# Editing an antibody Fv against UPF0434 protein dsat_2422

The target is the bacterial UPF0434 protein dsat_2422.

Target sequence: MALNPELLQILVCPRCKADIELTPEEDGLICRACGVAYPIVDDIPVMLVEEAIPLNEWEEKRPSAKK

Starting Fv, numbered sequentially along each chain: VH: QVQLQQPGAELVKPGASVKLSCKASGYTSTDISANWVKQRPGQGLEWIGNVFSVFNKINYNEKFKNKATLTVDTSSSTAYMQLSSLTSDDSAFYYCVRLEGILWAYWGQGTLVTVSA VL: EIVMTQAAPSVPVTPGESVSISCRSSKSLRLSKGNTYLNWFLQRPGQSPQLLIYRASDRYSGVPDRFSGSGSETAFTLRTSRVEAEDVGVYYCMQNIEALATFGSGTKLELK

Predicted starting complex, target first:
Amino acid sequence: MALNPELLQILVCPRCKADIELTPEEDGLICRACGVAYPIVDDIPVMLVEEAIPLNEWEEKRPSAKK
Amino acid sequence: QVQLQQPGAELVKPGASVKLSCKASGYTSTDISANWVKQRPGQGLEWIGNVFSVFNKINYNEKFKNKATLTVDTSSSTAYMQLSSLTSDDSAFYYCVRLEGILWAYWGQGTLVTVSA
Amino acid sequence: EIVMTQAAPSVPVTPGESVSISCRSSKSLRLSKGNTYLNWFLQRPGQSPQLLIYRASDRYSGVPDRFSGSGSETAFTLRTSRVEAEDVGVYYCMQNIEALATFGSGTKLELK
């Protein structure tokens, strides 16, 4: 299931409040300014700073890769 | 009300290292998001790198990754930058910048590093 | 790397005049929600830079309303009306759309 588009419009980076963008795989939300992605697990965004994954590690650690 | 304290000047010899400090007061978060900026006298601004302490992440401008080492001490709200193998090209003002969210709102007064034999 | 270009190295101005300073970026600074990640700083002689404008057009707290910013995507303008002596200095644009920040080369505002 896809994340609710209206929720995407209101979500912001929990650290810097900048705009976030959906990953192509739709399993994460990217903050370009911080250089991290927040995982989406079972259509639930994990908007916690401590759960952010650096973009250079995203492909190895993203939710879909763990399957 | 946020204030950043940097030493005013450092005089160092070629080949040596120097560690610059930037201590914040009035900053209400344990999140140290510190940027460092170089400015040679009469020249423009150049980003060196930053620390995002909450992500355990340090980002470097590729130009400076073998010159600068960025660290933080969250208990004292202090960011550090060590410059190594100093040459005359390293003589410059070095500013620290702490963020208000994404905003580059809080600038230190800068440390003038002079590299002289 | 996003390159920021300020074509004019200096702009002479008479006190009380209006002036515009231009900045261009090599890539779009706008994200899909419409926010634009372009900032303007003023560095007065002997001082550190100070934030004037963020998100292309928003004045930072305490900045006089004679300063305004405009622009979109890749082309940006800082305008200051009724220039005062305290407005003398170097104006820098900067992008923070990504972690690797980059600055324009600066435009010096000089009183005639």

All structures and binding effects here are computed predictions, not measurements.

## 1. Heavy-chain D31E

Does heavy-chain D31E leave binding intact?

Prediction: Yes, modelled binding is essentially untouched. In CDR-H1, D31 lies against target R15 and forms a salt bridge with it. The longer glutamate gives up the packing but keeps the bridge, suggesting that either acid can serve. The starting design remains the incumbent, the best so far and the basis for the next mutant.

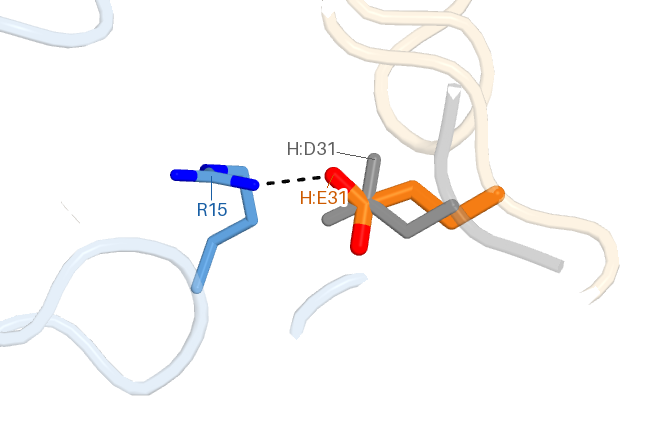
Heavy-chain D31E beside target R15, with the old side chain gray, the new one orange and the target's residues blue. Throughout, dashed lines are the polar contacts of just the one model drawn; the text follows the consensus of the predictions, so the two can differ.

## 2. Light-chain L31I and I97S

Does the mutant with light-chain L31I and I97S bind more tightly than the incumbent?

Prediction: No, it is expected to bind less tightly. In the incumbent, L31 of CDR-L1 touches target D19, and I97 of CDR-L3 touches target R32. The mutant cannot be placed reliably. Altered branching at 31 or lost nonpolar surface at 97 could be responsible, and neither edit is kept.

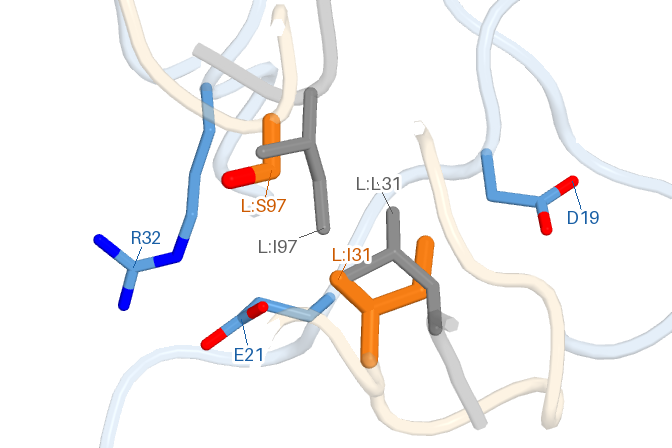
Light-chain L31I and I97S with target D19, E21 and R32.

## 3. Heavy-chain G101T and light-chain E98K

What's the binding verdict on heavy-chain G101T with light-chain E98K?

Prediction: Unfavorable, with weaker computed binding. The backbone of heavy-chain G101, in CDR-H3, hydrogen-bonds to target R15, while light-chain E98, in CDR-L3, forms a salt bridge with target R32. The mutant's contacts are uncertain. Lysine reverses the charge that bridge needs, and threonine may crowd the heavy-chain loop, but their effects cannot be separated. Both are dropped.

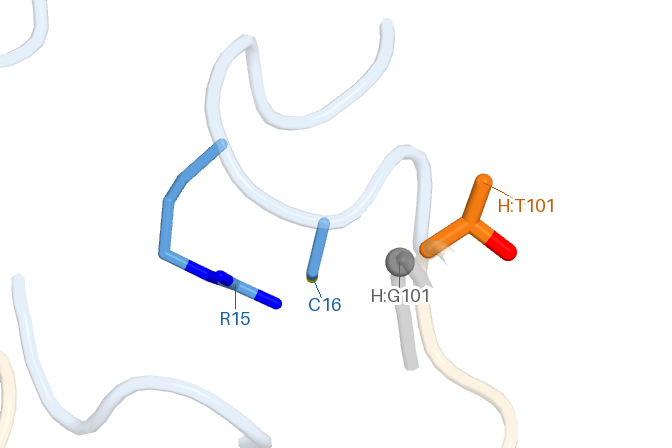
Heavy-chain G101T, overlaid on the incumbent's pose, with target R15 and C16.

## 4. Light-chain L31Y

How does light-chain L31Y change affinity for the target?

Prediction: It probably lowers it. Leucine rests against target D19, whereas the tyrosine mutant has no dependable binding geometry. Light-chain K33, N35 and Y37 also gather around that aspartate, so a large ring may be hard to accommodate. Leucine stays.

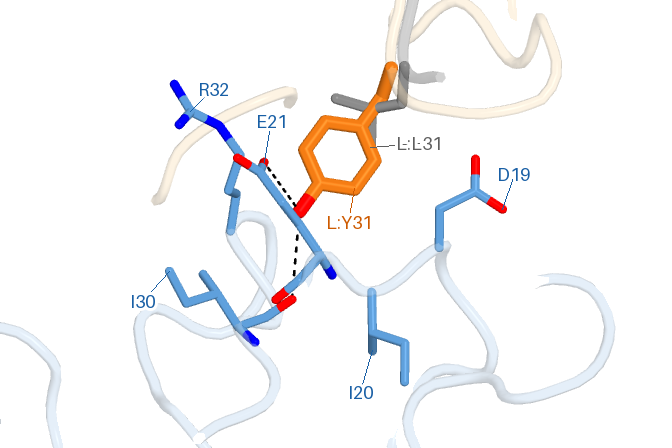
Light-chain L31Y with target D19, I20, E21, I30 and R32.

## 5. Heavy-chain G101N and I102V

Could heavy-chain G101N and I102V give the binder a tighter hold?

Prediction: No, the modelled hold is looser. These CDR-H3 residues both bond through their backbones, G101 to target R15 and I102 to the backbone of target C16. I102 also touches target A33. The new contacts are unresolved, but asparagine might restrict the loop, or the shorter valine might lose packing. The incumbent stands.

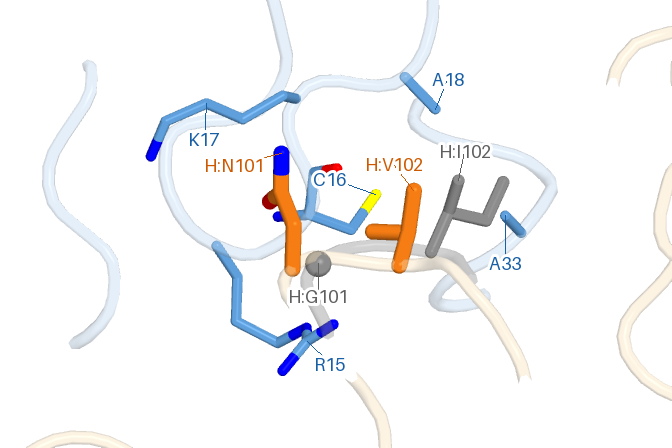
Heavy-chain G101N and I102V, overlaid on the incumbent's pose, with target R15, C16, K17, A18 and A33.

## 6. Heavy-chain F52L

Does heavy-chain F52L leave binding intact?

Prediction: No, it is expected to impair binding. The ring of F52, in CDR-H2, lies against target R15 and C34, and with leucine no trustworthy complex emerges. Hydrophobicity alone seems insufficient, perhaps because a flat aromatic face suits arginine better than a branched chain does. F52 is retained.

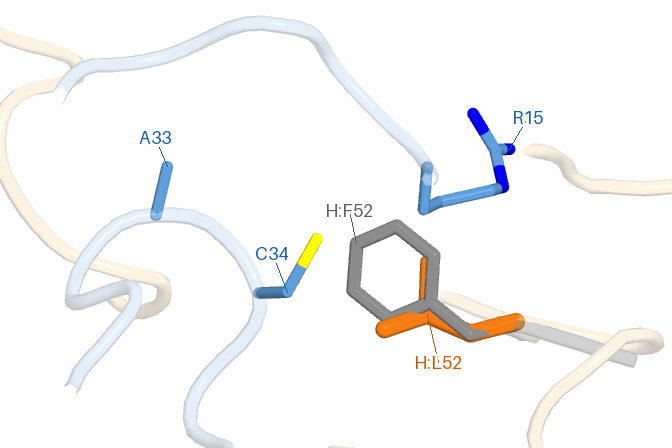
Heavy-chain F52L with target R15, A33 and C34.

## 7. Heavy-chain D31F

Does the heavy-chain D31F mutant bind more tightly than the incumbent?

Prediction: No, its computed binding is weaker. Phenylalanine cannot replace the salt bridge from aspartate to target R15, and where the ring settles is unclear. Since glutamate is tolerated here, the missing negative charge is a likely cause. The edit is discarded.

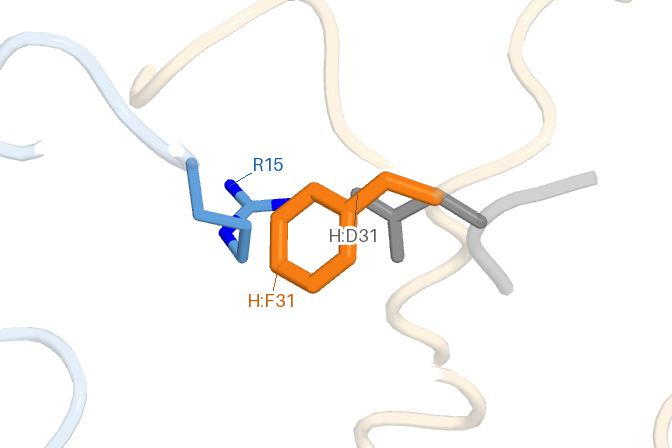
Heavy-chain D31F, overlaid on the incumbent's pose, with target R15.

## 8. Heavy-chain F55S

What's the binding verdict on heavy-chain F55S?

Prediction: Unfavorable, as modelled binding weakens. F55, in CDR-H2, touches target R15 and covers a nonpolar patch of target C34, V36, V49 and A52. The serine mutant finds no convincing fit, plausibly because a small polar side chain buries little of that surface. The incumbent is unchanged.

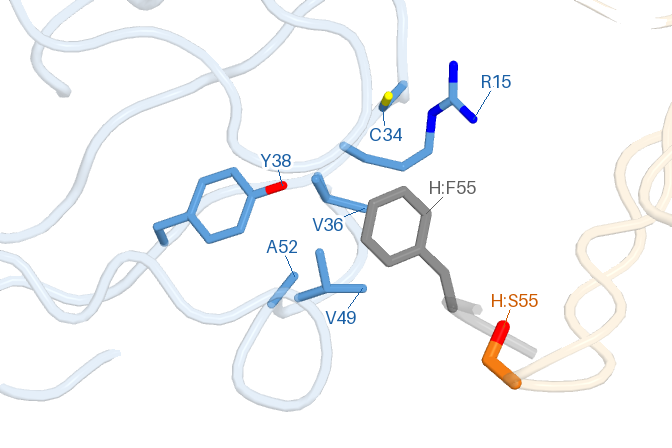
Heavy-chain F55S, overlaid on the incumbent's pose, with target R15, C34, V36, Y38, V49 and A52.

## 9. Heavy-chain S33R

How does heavy-chain S33R change affinity for the target?

Prediction: Affinity probably falls. S33, in CDR-H1, hydrogen-bonds to target R15. The mutant's arrangement is uncertain, but arginine brings both bulk and positive charge to a spot already next to an arginine, so crowding or repulsion may explain the result. The edit is not kept.

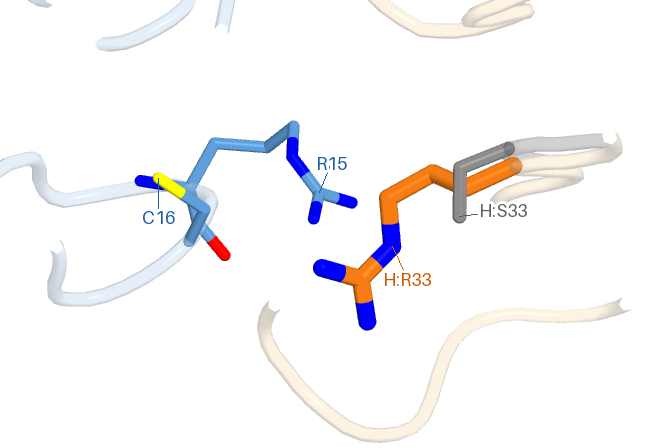
Heavy-chain S33R, overlaid on the incumbent's pose, with target R15 and C16.

## 10. Heavy-chain G101K

Could heavy-chain G101K give the binder a tighter hold?

Prediction: No, a looser hold is expected. The complex is too uncertain to show whether the backbone bond to target R15 survives. Threonine and asparagine here also appear in poorer mutants, though alongside other edits, so glycine's small size or backbone freedom may matter. Glycine stays.

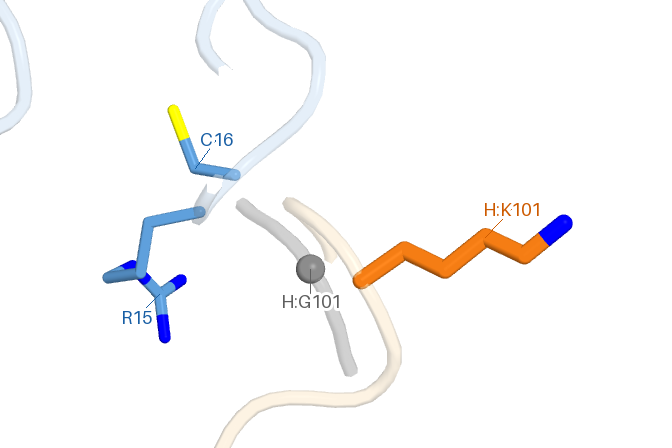
Heavy-chain G101K, overlaid on the incumbent's pose, with target R15 and C16.

## 11. Heavy-chain F55I and light-chain A99Y

Do heavy-chain F55I and light-chain A99Y leave binding intact?

Prediction: Yes, and they greatly improve computed binding. Heavy-chain I55 keeps phenylalanine's contact with target A52 but trades target R15, C34, V36 and V49 for E50 and P54. Light-chain Y99, in CDR-L3, preserves alanine's backbone-to-backbone hydrogen bond with target R32 and adds packing against target G35, whose lack of a side chain may leave room for a ring.

Nearby, heavy-chain F52 exchanges target C34 for V36 and V49, and heavy-chain V54 exchanges target R15 for E50. Heavy-chain G101 loses its bond to target R15, which therefore seems dispensable. CDR-H2 may now fit the nonpolar patch better, but this mutant cannot divide the credit between the edits. Both enter the new incumbent.

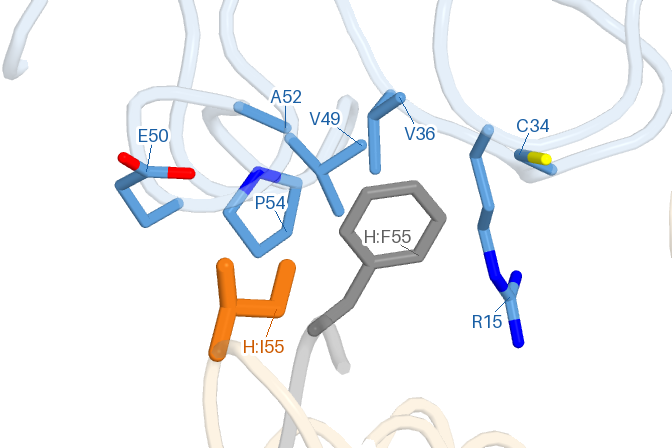
Heavy-chain F55I with target R15, C34, V36, V49, E50, A52 and P54.

## 12. Heavy-chain V54S and light-chain Y99H

Does the mutant with heavy-chain V54S and light-chain Y99H bind more tightly than the incumbent?

Prediction: No, it is modelled to bind far less tightly. Heavy-chain V54, in CDR-H2, sits against target V49 and E50, while light-chain Y99 meets target R32 and G35. No reliable placement emerges for the mutant. Both replacements are smaller and more polar, so lost packing at either site could be the cause. Neither is carried forward.

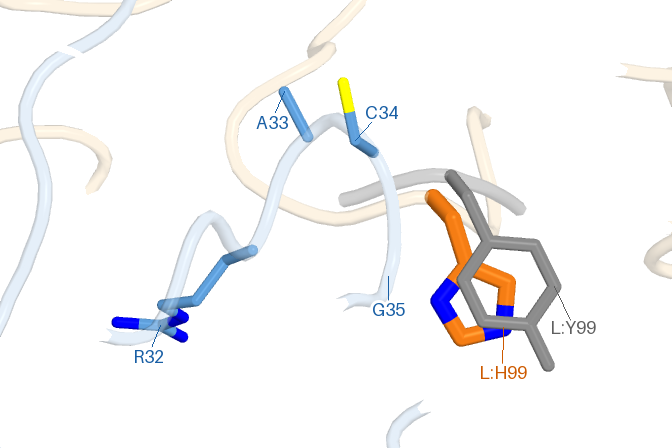
Light-chain Y99H with target R32, A33, C34 and G35.

## 13. Heavy-chain S33D

What's the binding verdict on heavy-chain S33D?

Prediction: Favorable, with stronger binding expected. Serine's hydrogen bond to target R15 becomes a salt bridge from aspartate. Heavy-chain D31 loses its own bridge to that arginine, and heavy-chain F52 gains contact with target A52. Taken with S33R, this suggests that position 33 suits a short side chain that complements the target's positive charge. The mutant becomes the incumbent.

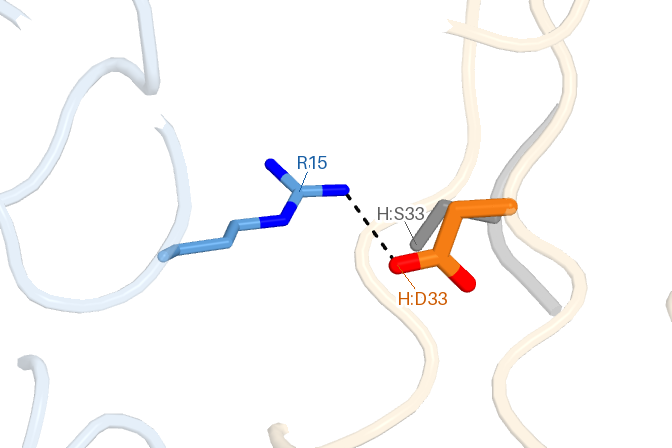
Heavy-chain S33D with target R15.

## 14. Light-chain Y99A

How does light-chain Y99A change affinity for the target?

Prediction: It probably reduces it. Alanine makes the same backbone bond to target R32 as tyrosine, but neighboring light-chain E98 loses its packing against that arginine. This reversal isolates position 99 and indicates that the tyrosine side chain contributes, perhaps by steadying CDR-L3 against the target. Y99 stays.

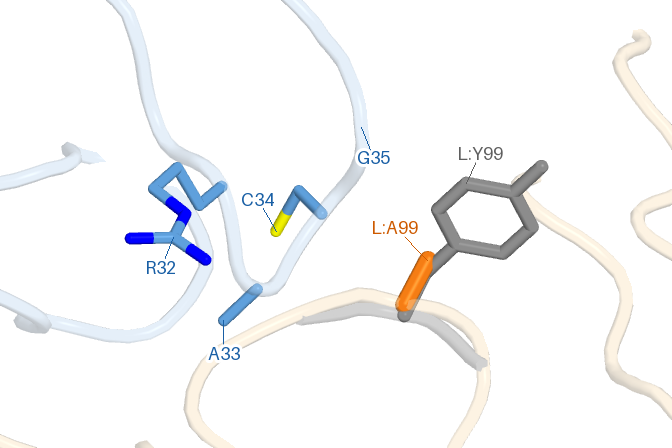
Light-chain Y99A with target R32, A33, C34 and G35.

## 15. Heavy-chain L99R

Could heavy-chain L99R give the binder a tighter hold?

Prediction: Yes, the computed hold is tighter. L99, in CDR-H3, has no consistent contact with the target. Arginine puts a positive charge near target R15, which would ordinarily repel and does not explain the gain.

The benefit may be indirect. Heavy-chain D31 regains its salt bridge to target R15, heavy-chain D33 adds packing against the same residue, and heavy-chain I102 settles against target C16, although heavy-chain V51 loses a backbone hydrogen bond to target R15. The edit joins the incumbent.

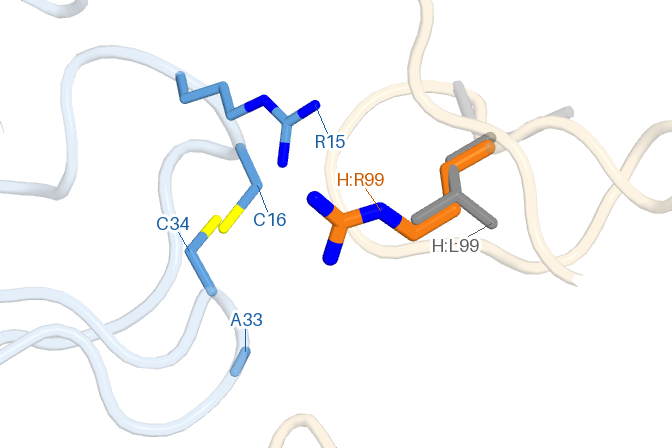
Heavy-chain L99R with target R15, C16, A33 and C34.

## 16. Heavy-chain K57L

Does heavy-chain K57L leave binding intact?

Prediction: Yes, expected binding is about the same. K57, in CDR-H2, leans on target P54 and hydrogen-bonds to target N56. Leucine keeps only the proline contact, suggesting that the hydrogen bond adds little. With no clear gain, the incumbent keeps lysine.

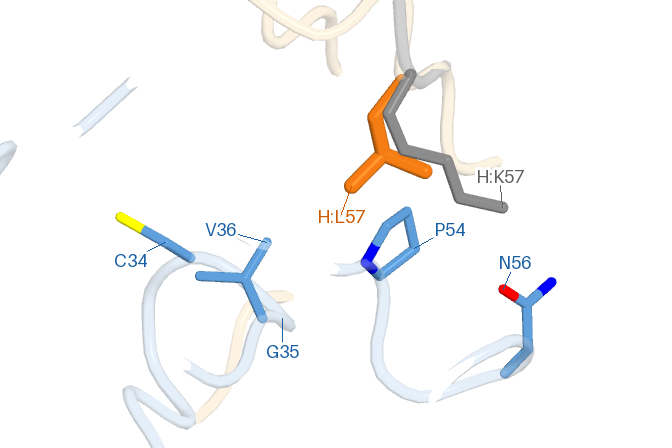
Heavy-chain K57L with target C34, G35, V36, P54 and N56.

## What this target wants from a binder

The best design overall is mutant 15, carrying heavy-chain S33D, F55I and L99R with light-chain A99Y. Its interface is confidently modelled, and its predicted binding is far better than the starting design's.

Final sequence: VH: QVQLQQPGAELVKPGASVKLSCKASGYTSTDIDANWVKQRPGQGLEWIGNVFSVINKINYNEKFKNKATLTVDTSSSTAYMQLSSLTSDDSAFYYCVRREGILWAYWGQGTLVTVSA VL: EIVMTQAAPSVPVTPGESVSISCRSSKSLRLSKGNTYLNWFLQRPGQSPQLLIYRASDRYSGVPDRFSGSGSETAFTLRTSRVEAEDVGVYYCMQNIEYLATFGSGTKLELK

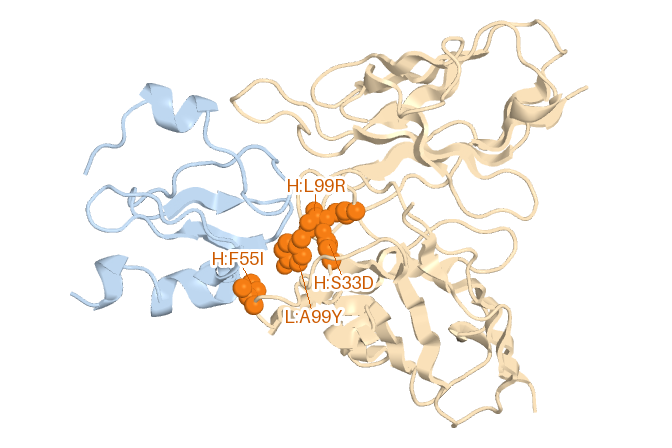
The final complex, with the target pale blue, the binder pale orange and side chains that differ from the start as orange spheres.

Around target R15, the predictions favor acids at heavy-chain 31 and 33 and an aromatic ring at heavy-chain 52. They also prefer arginine to leucine at heavy-chain 99 despite its charge, and glycine at heavy-chain 101, next to the backbone bond from I102 to target C16.

Across target V36, V49, E50, A52 and P54, they favor nonpolar CDR-H2 side chains: F52, V54 and I55, though the valine and isoleucine are judged only through paired edits. Heavy-chain 57 accepts lysine or leucine.

Near target R32 and G35, they favor tyrosine at light-chain 99, with less direct support for nonpolar I97 and acidic E98 beside it. Target D19 is held by light-chain L31 together with K33, N35 and Y37, whose replacements are untested.

The predictions argue against removing the acid at heavy-chain 31, putting long positive side chains at heavy-chain 33 or 101, shrinking the nonpolar CDR-H2 contacts to serine, or placing a bulky ring at light-chain 31.